# Reading a minibinder interface through its side chains

The target was the NTP pyrophosphohydrolase MazG-like domain-containing protein from Thermococci.

Target sequence: MGGYWTPAQMLTALVEEVGELADVILSFEGVKGEKDYNKLKEEVGDVLFALICIANYFQINIEDALRETIAKYSRRDL

Starting minibinder: ESELKRRLKKDTRAQQEAQLASAIGLIRLLKEERAMALADPNFEPPGGMLTREEYIALLTSLIDALEDIKQDAEEVLAQ

Folding the sequences together gives this model.
Amino acid sequence: MGGYWTPAQMLTALVEEVGELADVILSFEGVKGEKDYNKLKEEVGDVLFALICIANYFQINIEDALRETIAKYSRRDL
Amino acid sequence: ESELKRRLKKDTRAQQEAQLASAIGLIRLLKEERAMALADPNFEPPGGMLTREEYIALLTSLIDALEDIKQDAEEVLAQ
């Protein structure tokens, strides 16, 4: 079935990517090396990619959204 | 590779342009935040969940991943 993804399908894909990120984090058992960092970077990128797709679907300016969230949890003036 | 990533790479040029613009904006914001954390040894990360060093590492990882997303979109749009 070809077509655009629904928000529910996008959420499902995001949850899958978060699960893969969790696997990398759980495997982060004090092993030194760029290999482990590269895996972390890759999975973080996959989560970001999915989140950006969701934001664009709903026409959310993700920079503005993140800036507001940072301000909410910071004691700094913005 | 996930099914989501495969389908999104087949998206229209408009969707690729939106991905590019989003990546650029996020990189800008995260670099600004990282600069503040680097400049202040007593910087307190948002939410208090991370140390300053952990936050800088997180921001660096996010910036690096977004640079890859940005480059991928630029390569598609250059066709």

All structures and binding changes described here were computed, not measured in the lab.

## The binder's loop near Tyr73 and helix near Asn56 of the target

The first variant, P46R, was predicted to destabilize the complex relative to the starting design. Binder Pro46 sat in the loop between helices 2 and 3 and rested against target Tyr73, while its neighbor Gly47 made a backbone hydrogen bond to the same tyrosine. The arginine variant could not be placed reliably on the target. Proline restricts the backbone and offers a compact surface to an aromatic ring, and a flexible, charged side chain probably did neither job.

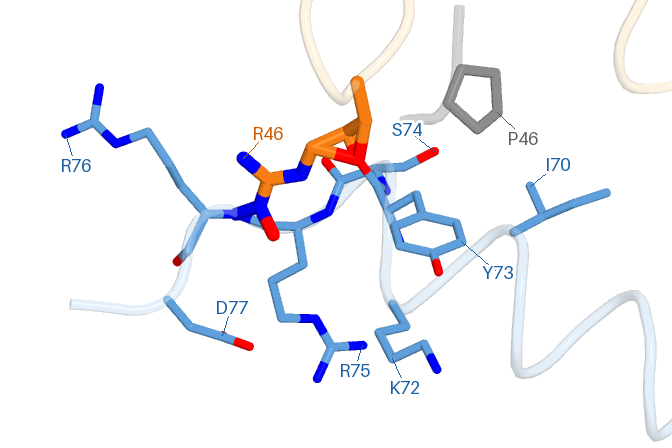
P46R near target Tyr73, Ser74 and Arg76, with the old side chain in gray, the new one in orange and target residues in blue. In every panel, a dashed line is a polar contact in that particular model; some don't hold up in repeat predictions, and the text doesn't count them.

With S22V/D64G, predicted affinity fell. In the starting binder, Ser22 on helix 2 hydrogen-bonded to target Asn56, and Asp64 on helix 3 lay against target Lys41. Valine has no hydroxyl and glycine has no side chain, so either substitution could have been costly. The variant's binding mode was too uncertain to tell them apart.

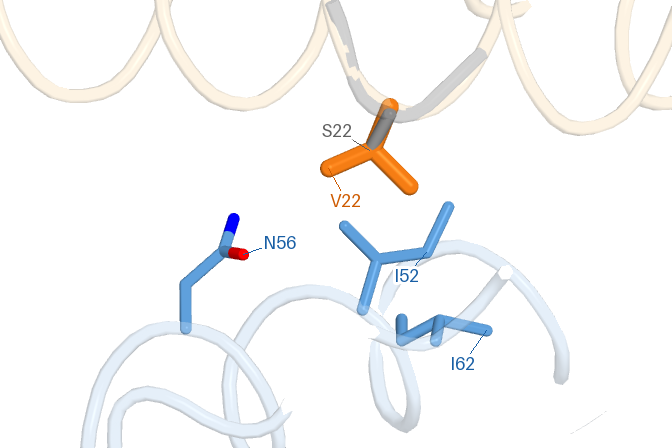
S22V beside target Ile52, Asn56 and Ile62.

S22N, tested alone, was computed to be unfavorable. Asparagine can form hydrogen bonds, yet putting it in place of the serine that reached target Asn56 left no dependable bound structure. Both asparagine and valine are bulkier than serine, which suggested that this site needed a side chain that was small as well as polar.

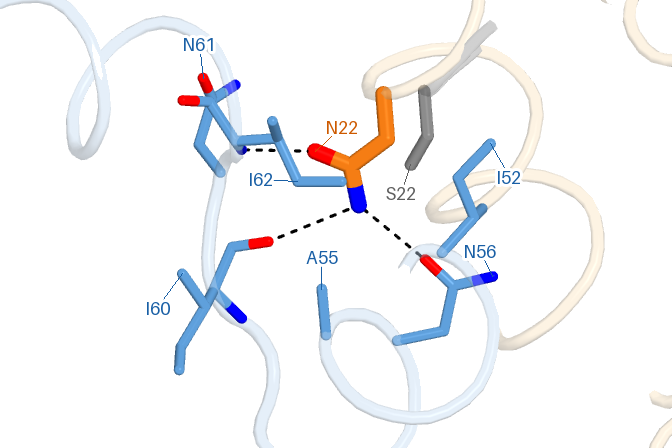
S22N among target Ile52, Ala55, Asn56 and Ile62.

## Helix 1 and the contacts around target Arg76

L4V was predicted to be neutral. On binder helix 1, Leu4 touched target Trp5, Ala13 and Ala50. The shorter valine kept the first two partners and no longer reached Ala50, so a smaller hydrophobic residue apparently sufficed. The starting design remained the current lead.

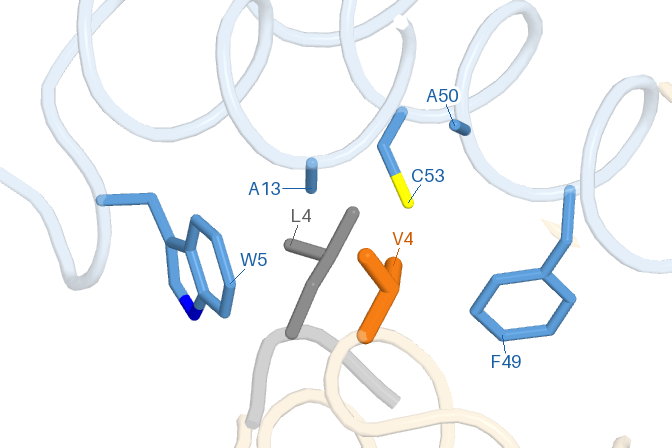
L4V with target Trp5, Ala13 and Ala50.

Predicted affinity held steady with E44Y. Binder Glu44, a loop residue, had no lasting partner on the target, whereas the tyrosine lay against target Arg75. Aromatic rings often pair well with arginine, but this added contact brought no evident benefit, and the substitution was not kept.

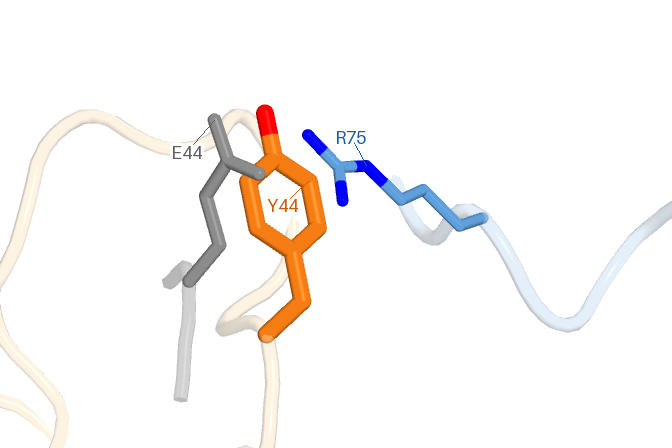
E44Y next to target Arg75.

The substitution E33I was predicted to be deleterious. Glu33, on binder helix 2, had formed a salt bridge with target Arg76. Isoleucine offers no charge to complement an arginine, so losing that pairing was the likely cause, although the variant's own contacts could not be established.

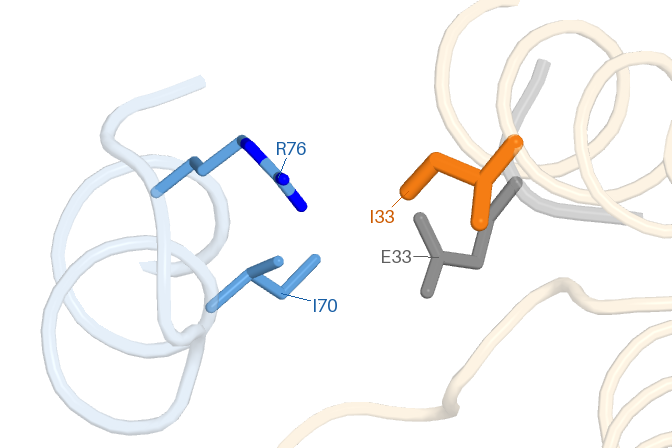
E33I with target Ile70 and Arg76.

K5R/A18L left predicted affinity about where it was. On binder helix 1, Lys5 formed a salt bridge with target Asp46 and leaned on target Phe49, and arginine preserved both interactions. On helix 2, Ala18 only grazed target Asn56, while leucine made fuller contact. A conserved charge and extra nonpolar surface against a polar amide plausibly changed little, and neither substitution was carried forward.

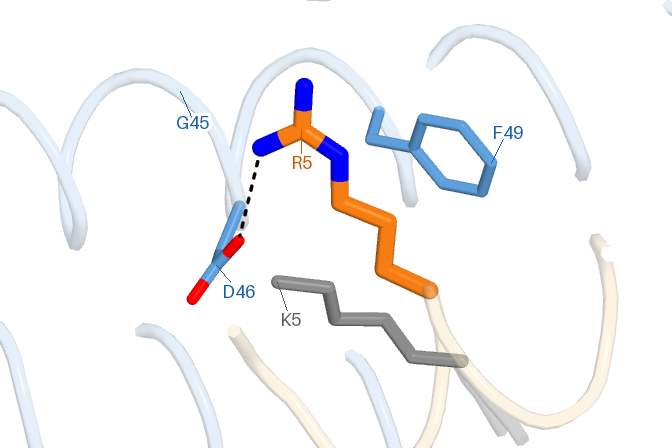
K5R near target Gly45, Asp46 and Phe49.

Predicted affinity decreased with E33D. Aspartate retained the negative charge that binder Glu33 had presented to target Arg76, but the variant had no well-defined position on the target. Because aspartate is one methylene shorter, the result suggested that the salt bridge depended on reach as well as charge.

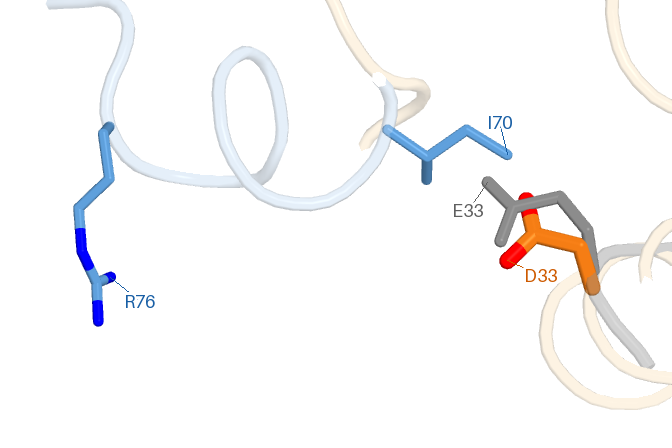
E33D beside target Ile70 and Arg76.

D11M was predicted to stabilize the complex greatly, and this variant became the current lead. Binder Asp11, in the loop after helix 1, had made no persistent contact with the target. Methionine settled against target Phe49, a ring already bordered by binder Leu8 and Ile69. Replacing a carboxylate with a flexible, nonpolar side chain probably extended this hydrophobic cluster and removed a charge from its edge.

The contacts of helix 1 shifted too. Binder Arg7 came to rest on Phe49, Leu4 left target Trp5, and Lys5 lost its salt bridge with target Asp46. Those losses were evidently affordable.

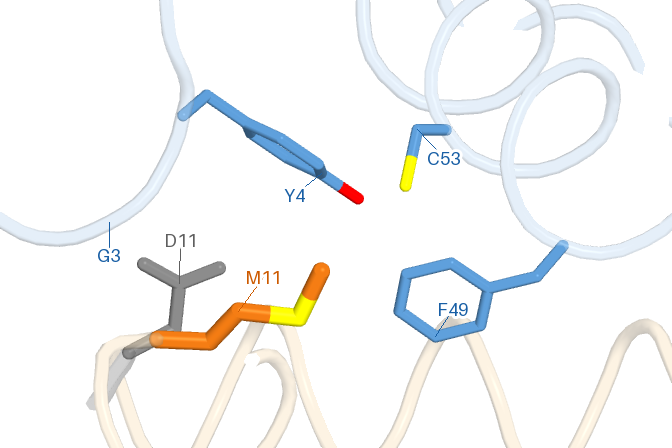
D11M among target Gly3, Tyr4, Phe49 and Cys53.

On the new lead, E33A made predicted affinity fall sharply. Alanine suits a helix, but it could not replace the salt bridge from binder Glu33 to target Arg76, and no trustworthy bound arrangement emerged. Isoleucine, aspartate and alanine had now all fared worse than glutamate, pointing to a need for a long, acidic side chain even with Met11 present.

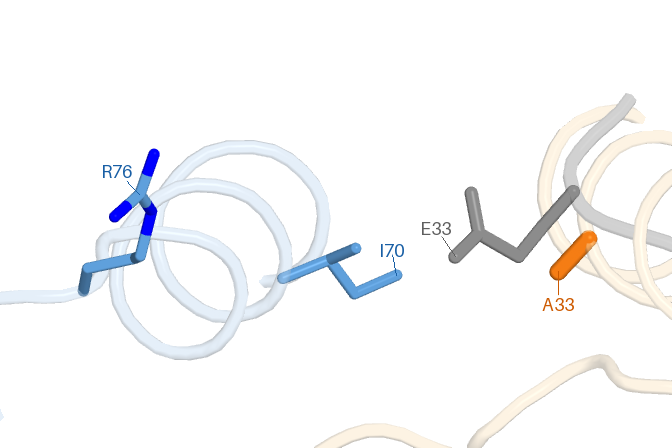
E33A near target Ile70 and Arg76.

## Where the binder's helices met the target's helices

R7Y/I69L was computed to be unfavorable. On binder helix 1, tyrosine touched target Phe49, as Arg7 had. On helix 3, Ile69 had contacted target Leu48 and Phe49, but leucine reached only Phe49. The cost could have come from the lost positive charge, the bulk of the new ring or the altered branching at position 69, and the paired substitutions did not separate these possibilities.

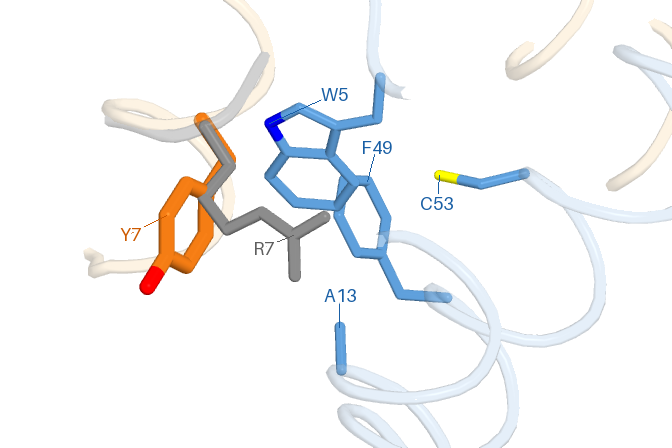
R7Y with target Trp5, Ala13, Phe49 and Cys53.

Predicted affinity rose with E3K/L29V, and both substitutions joined Met11 in the current lead. Glu3 on binder helix 1 had lacked a stable partner in the previous lead. Lysine formed salt bridges with target Glu17, Glu20 and Asp46, an acidic patch that would be expected to repel glutamate.

On helix 2, Val29 kept the leucine's contacts with target Glu63, Leu66 and Arg67 but gave up Ile70. Nearby, binder Arg28 gained contact with target Glu63, and binder Leu30 with target Leu66, perhaps because the smaller side chain let the helix settle differently. The charge reversal offered an appealing explanation, but neither substitution was tested alone, so the credit belonged to the pair.

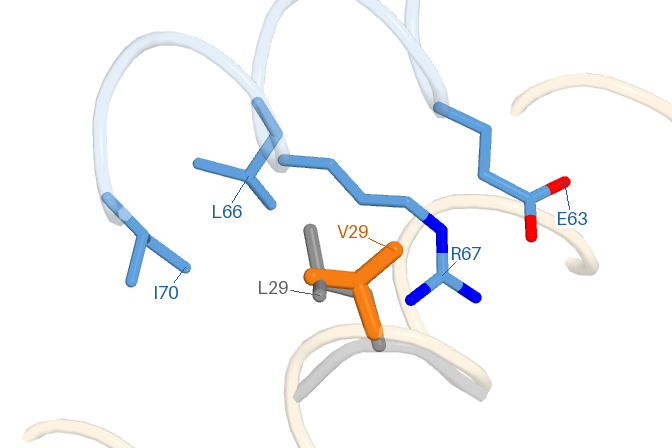
L29V among target Glu63, Leu66, Arg67 and Ile70.

S61L was predicted to be beneficial and was added to the current lead. Ser61 on binder helix 3 had not engaged the target consistently. Leucine reached target Tyr37, Leu40, Lys41 and Val44, and binder Asp64 gained a hydrogen bond to Tyr37. An aromatic ring, two aliphatic side chains and the hydrocarbon stem of a lysine make a largely nonpolar surface, which leucine probably covered better than a short, polar serine could.

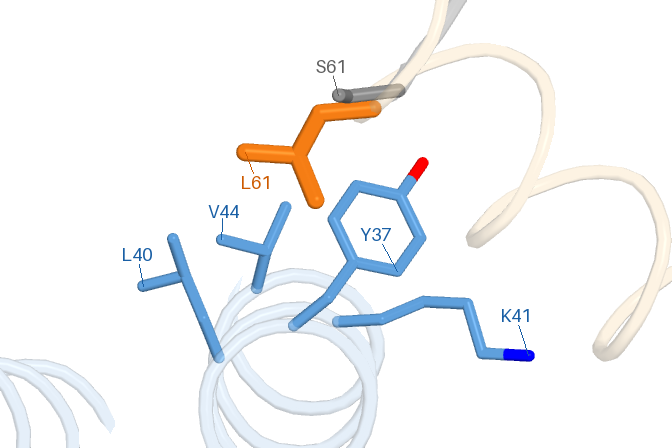
S61L with target Tyr37, Leu40, Lys41 and Val44.

## Helix 2 along target Asn56 and Glu63

The variant Q19M/A35E was predicted to be neutral, so the lead was unchanged. Binder Gln19 lay against target Phe49 and Ile52 and hydrogen-bonded to the Phe49 backbone. Methionine kept the packing without the bond, its greater hydrophobicity perhaps making up the difference. Binder position 35 had no regular target contact as either alanine or glutamate.

Meanwhile, binder Ile69 exchanged its contact with target Leu48 for one with Gly45. Losing Leu48 was tolerable here, a reason not to blame the R7Y/I69L outcome on that contact alone.

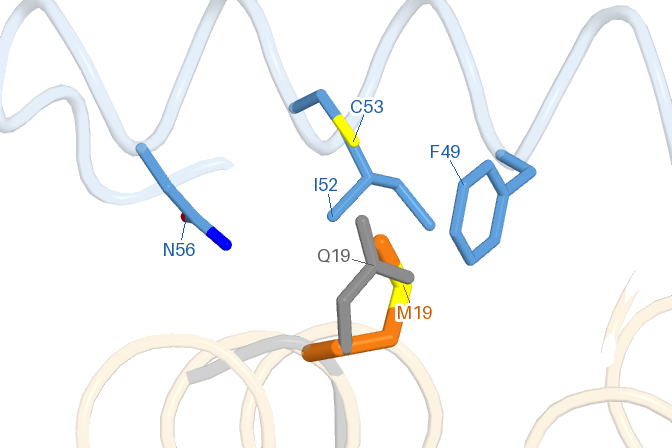
Q19M near target Phe49, Ile52, Cys53 and Asn56.

G25R produced no appreciable change in predicted affinity and was not retained. Binder Gly25 scarcely reached target Glu63. Arginine lay against that glutamate, but binder Arg28 lost its own packing there. One arginine seemed simply to have taken over from another.

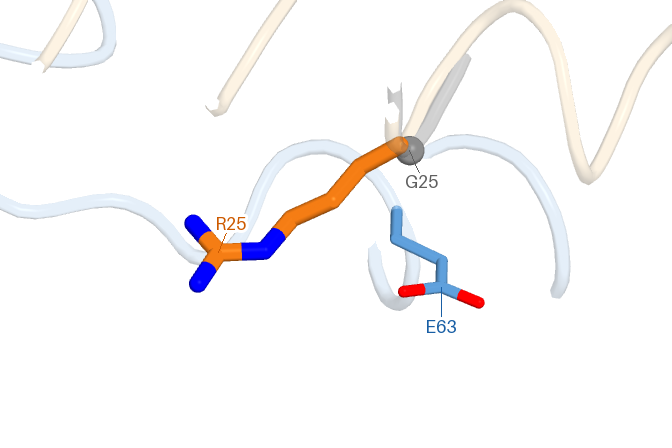
G25R beside target Glu63.

With A18H, the computed stability of the complex stayed much the same. In the current lead, binder Ala18 made a hydrogen bond through its backbone to target Asn56, while histidine rested against that residue instead. As with the earlier leucine, a larger side chain here appeared to be accommodated without adding anything, and alanine stayed.

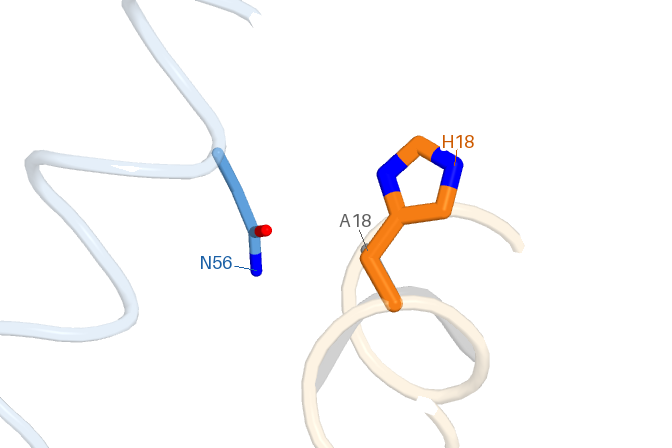
A18H next to target Asn56.

## Helix 3 beside target Lys41

D68Q was computed to be neither favorable nor unfavorable. Binder Asp68 formed a salt bridge with target Lys41, which the uncharged glutamine only brushed. Binder Lys3 also lost its packing against target Asp46. Neither loss seemed to matter much, and the current lead stood.

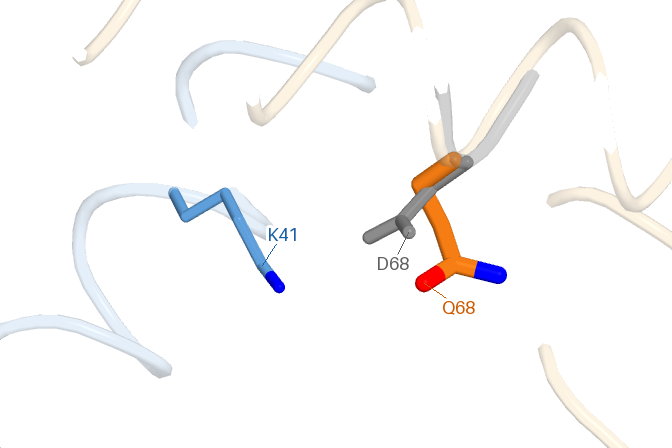
D68Q with target Lys41.

Predicted affinity was essentially unchanged by D68G, which was not carried forward. Glycine removed the salt bridge to target Lys41 and put no lasting contact in its place. Together with the glutamine variant, this suggested that binder Asp68 contributed little. The contacts alone did not explain why this ion pair was dispensable when that of binder Glu33 appeared so important.

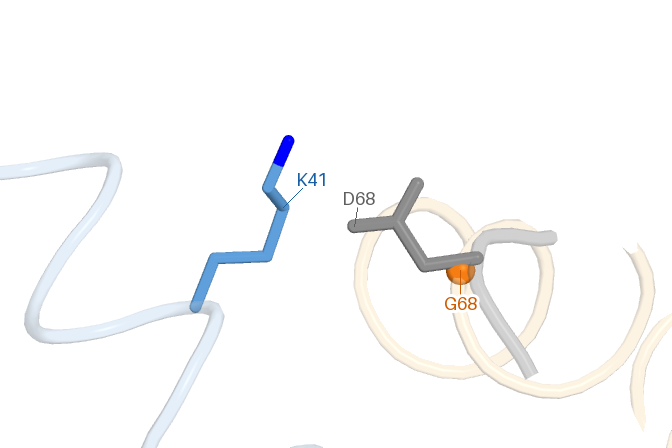
D68G near target Lys41.

## The whole interface

The best design was the lead carrying E3K/D11M/L29V/S61L. Its predicted affinity was far higher than that of the starting design, and its interface was modelled with confidence.

Final minibinder: ESKLKRRLKKMTRAQQEAQLASAIGLIRVLKEERAMALADPNFEPPGGMLTREEYIALLTLLIDALEDIKQDAEEVLAQ

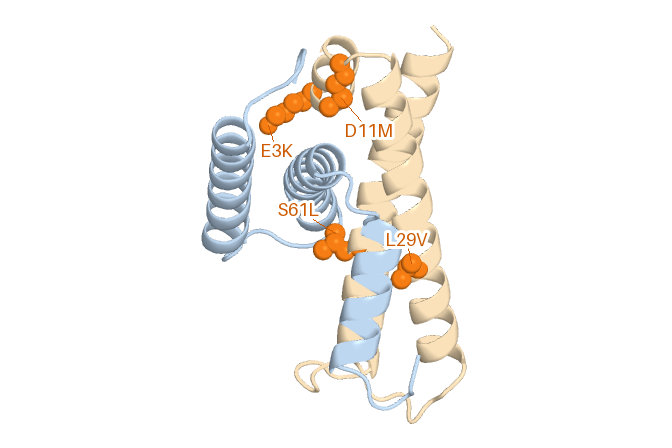
The final complex, with the target in pale blue, the binder in pale orange and the side chains that differ from the start as orange spheres.

The predictions favored nonpolar cover for two target surfaces. One was Phe49, surrounded by binder Leu4, Arg7, Leu8, Met11, Gln19 and Ile69, where methionine at position 11 was strongly preferred to aspartate. The other ran from target Tyr37 to Val44 and suited leucine at binder position 61. Binder Leu26 also covered target Ile52, Ile62 and Leu66, though it was never varied. Lysine at binder position 3, facing the target's acidic patch, was favored in combination with valine at 29.

The predictions also favored keeping three binder residues: Glu33, long and acidic, opposite target Arg76; Ser22, small and polar, opposite target Asn56; and the rigid Pro46 against target Tyr73. The changes to avoid were shortening or neutralizing residue 33, enlarging residue 22, putting arginine at 46 and combining R7Y with I69L. Binder positions 4, 5, 18, 19, 25, 35, 44 and 68 tolerated the substitutions tried, but none of those changes brought a clear gain in predicted affinity.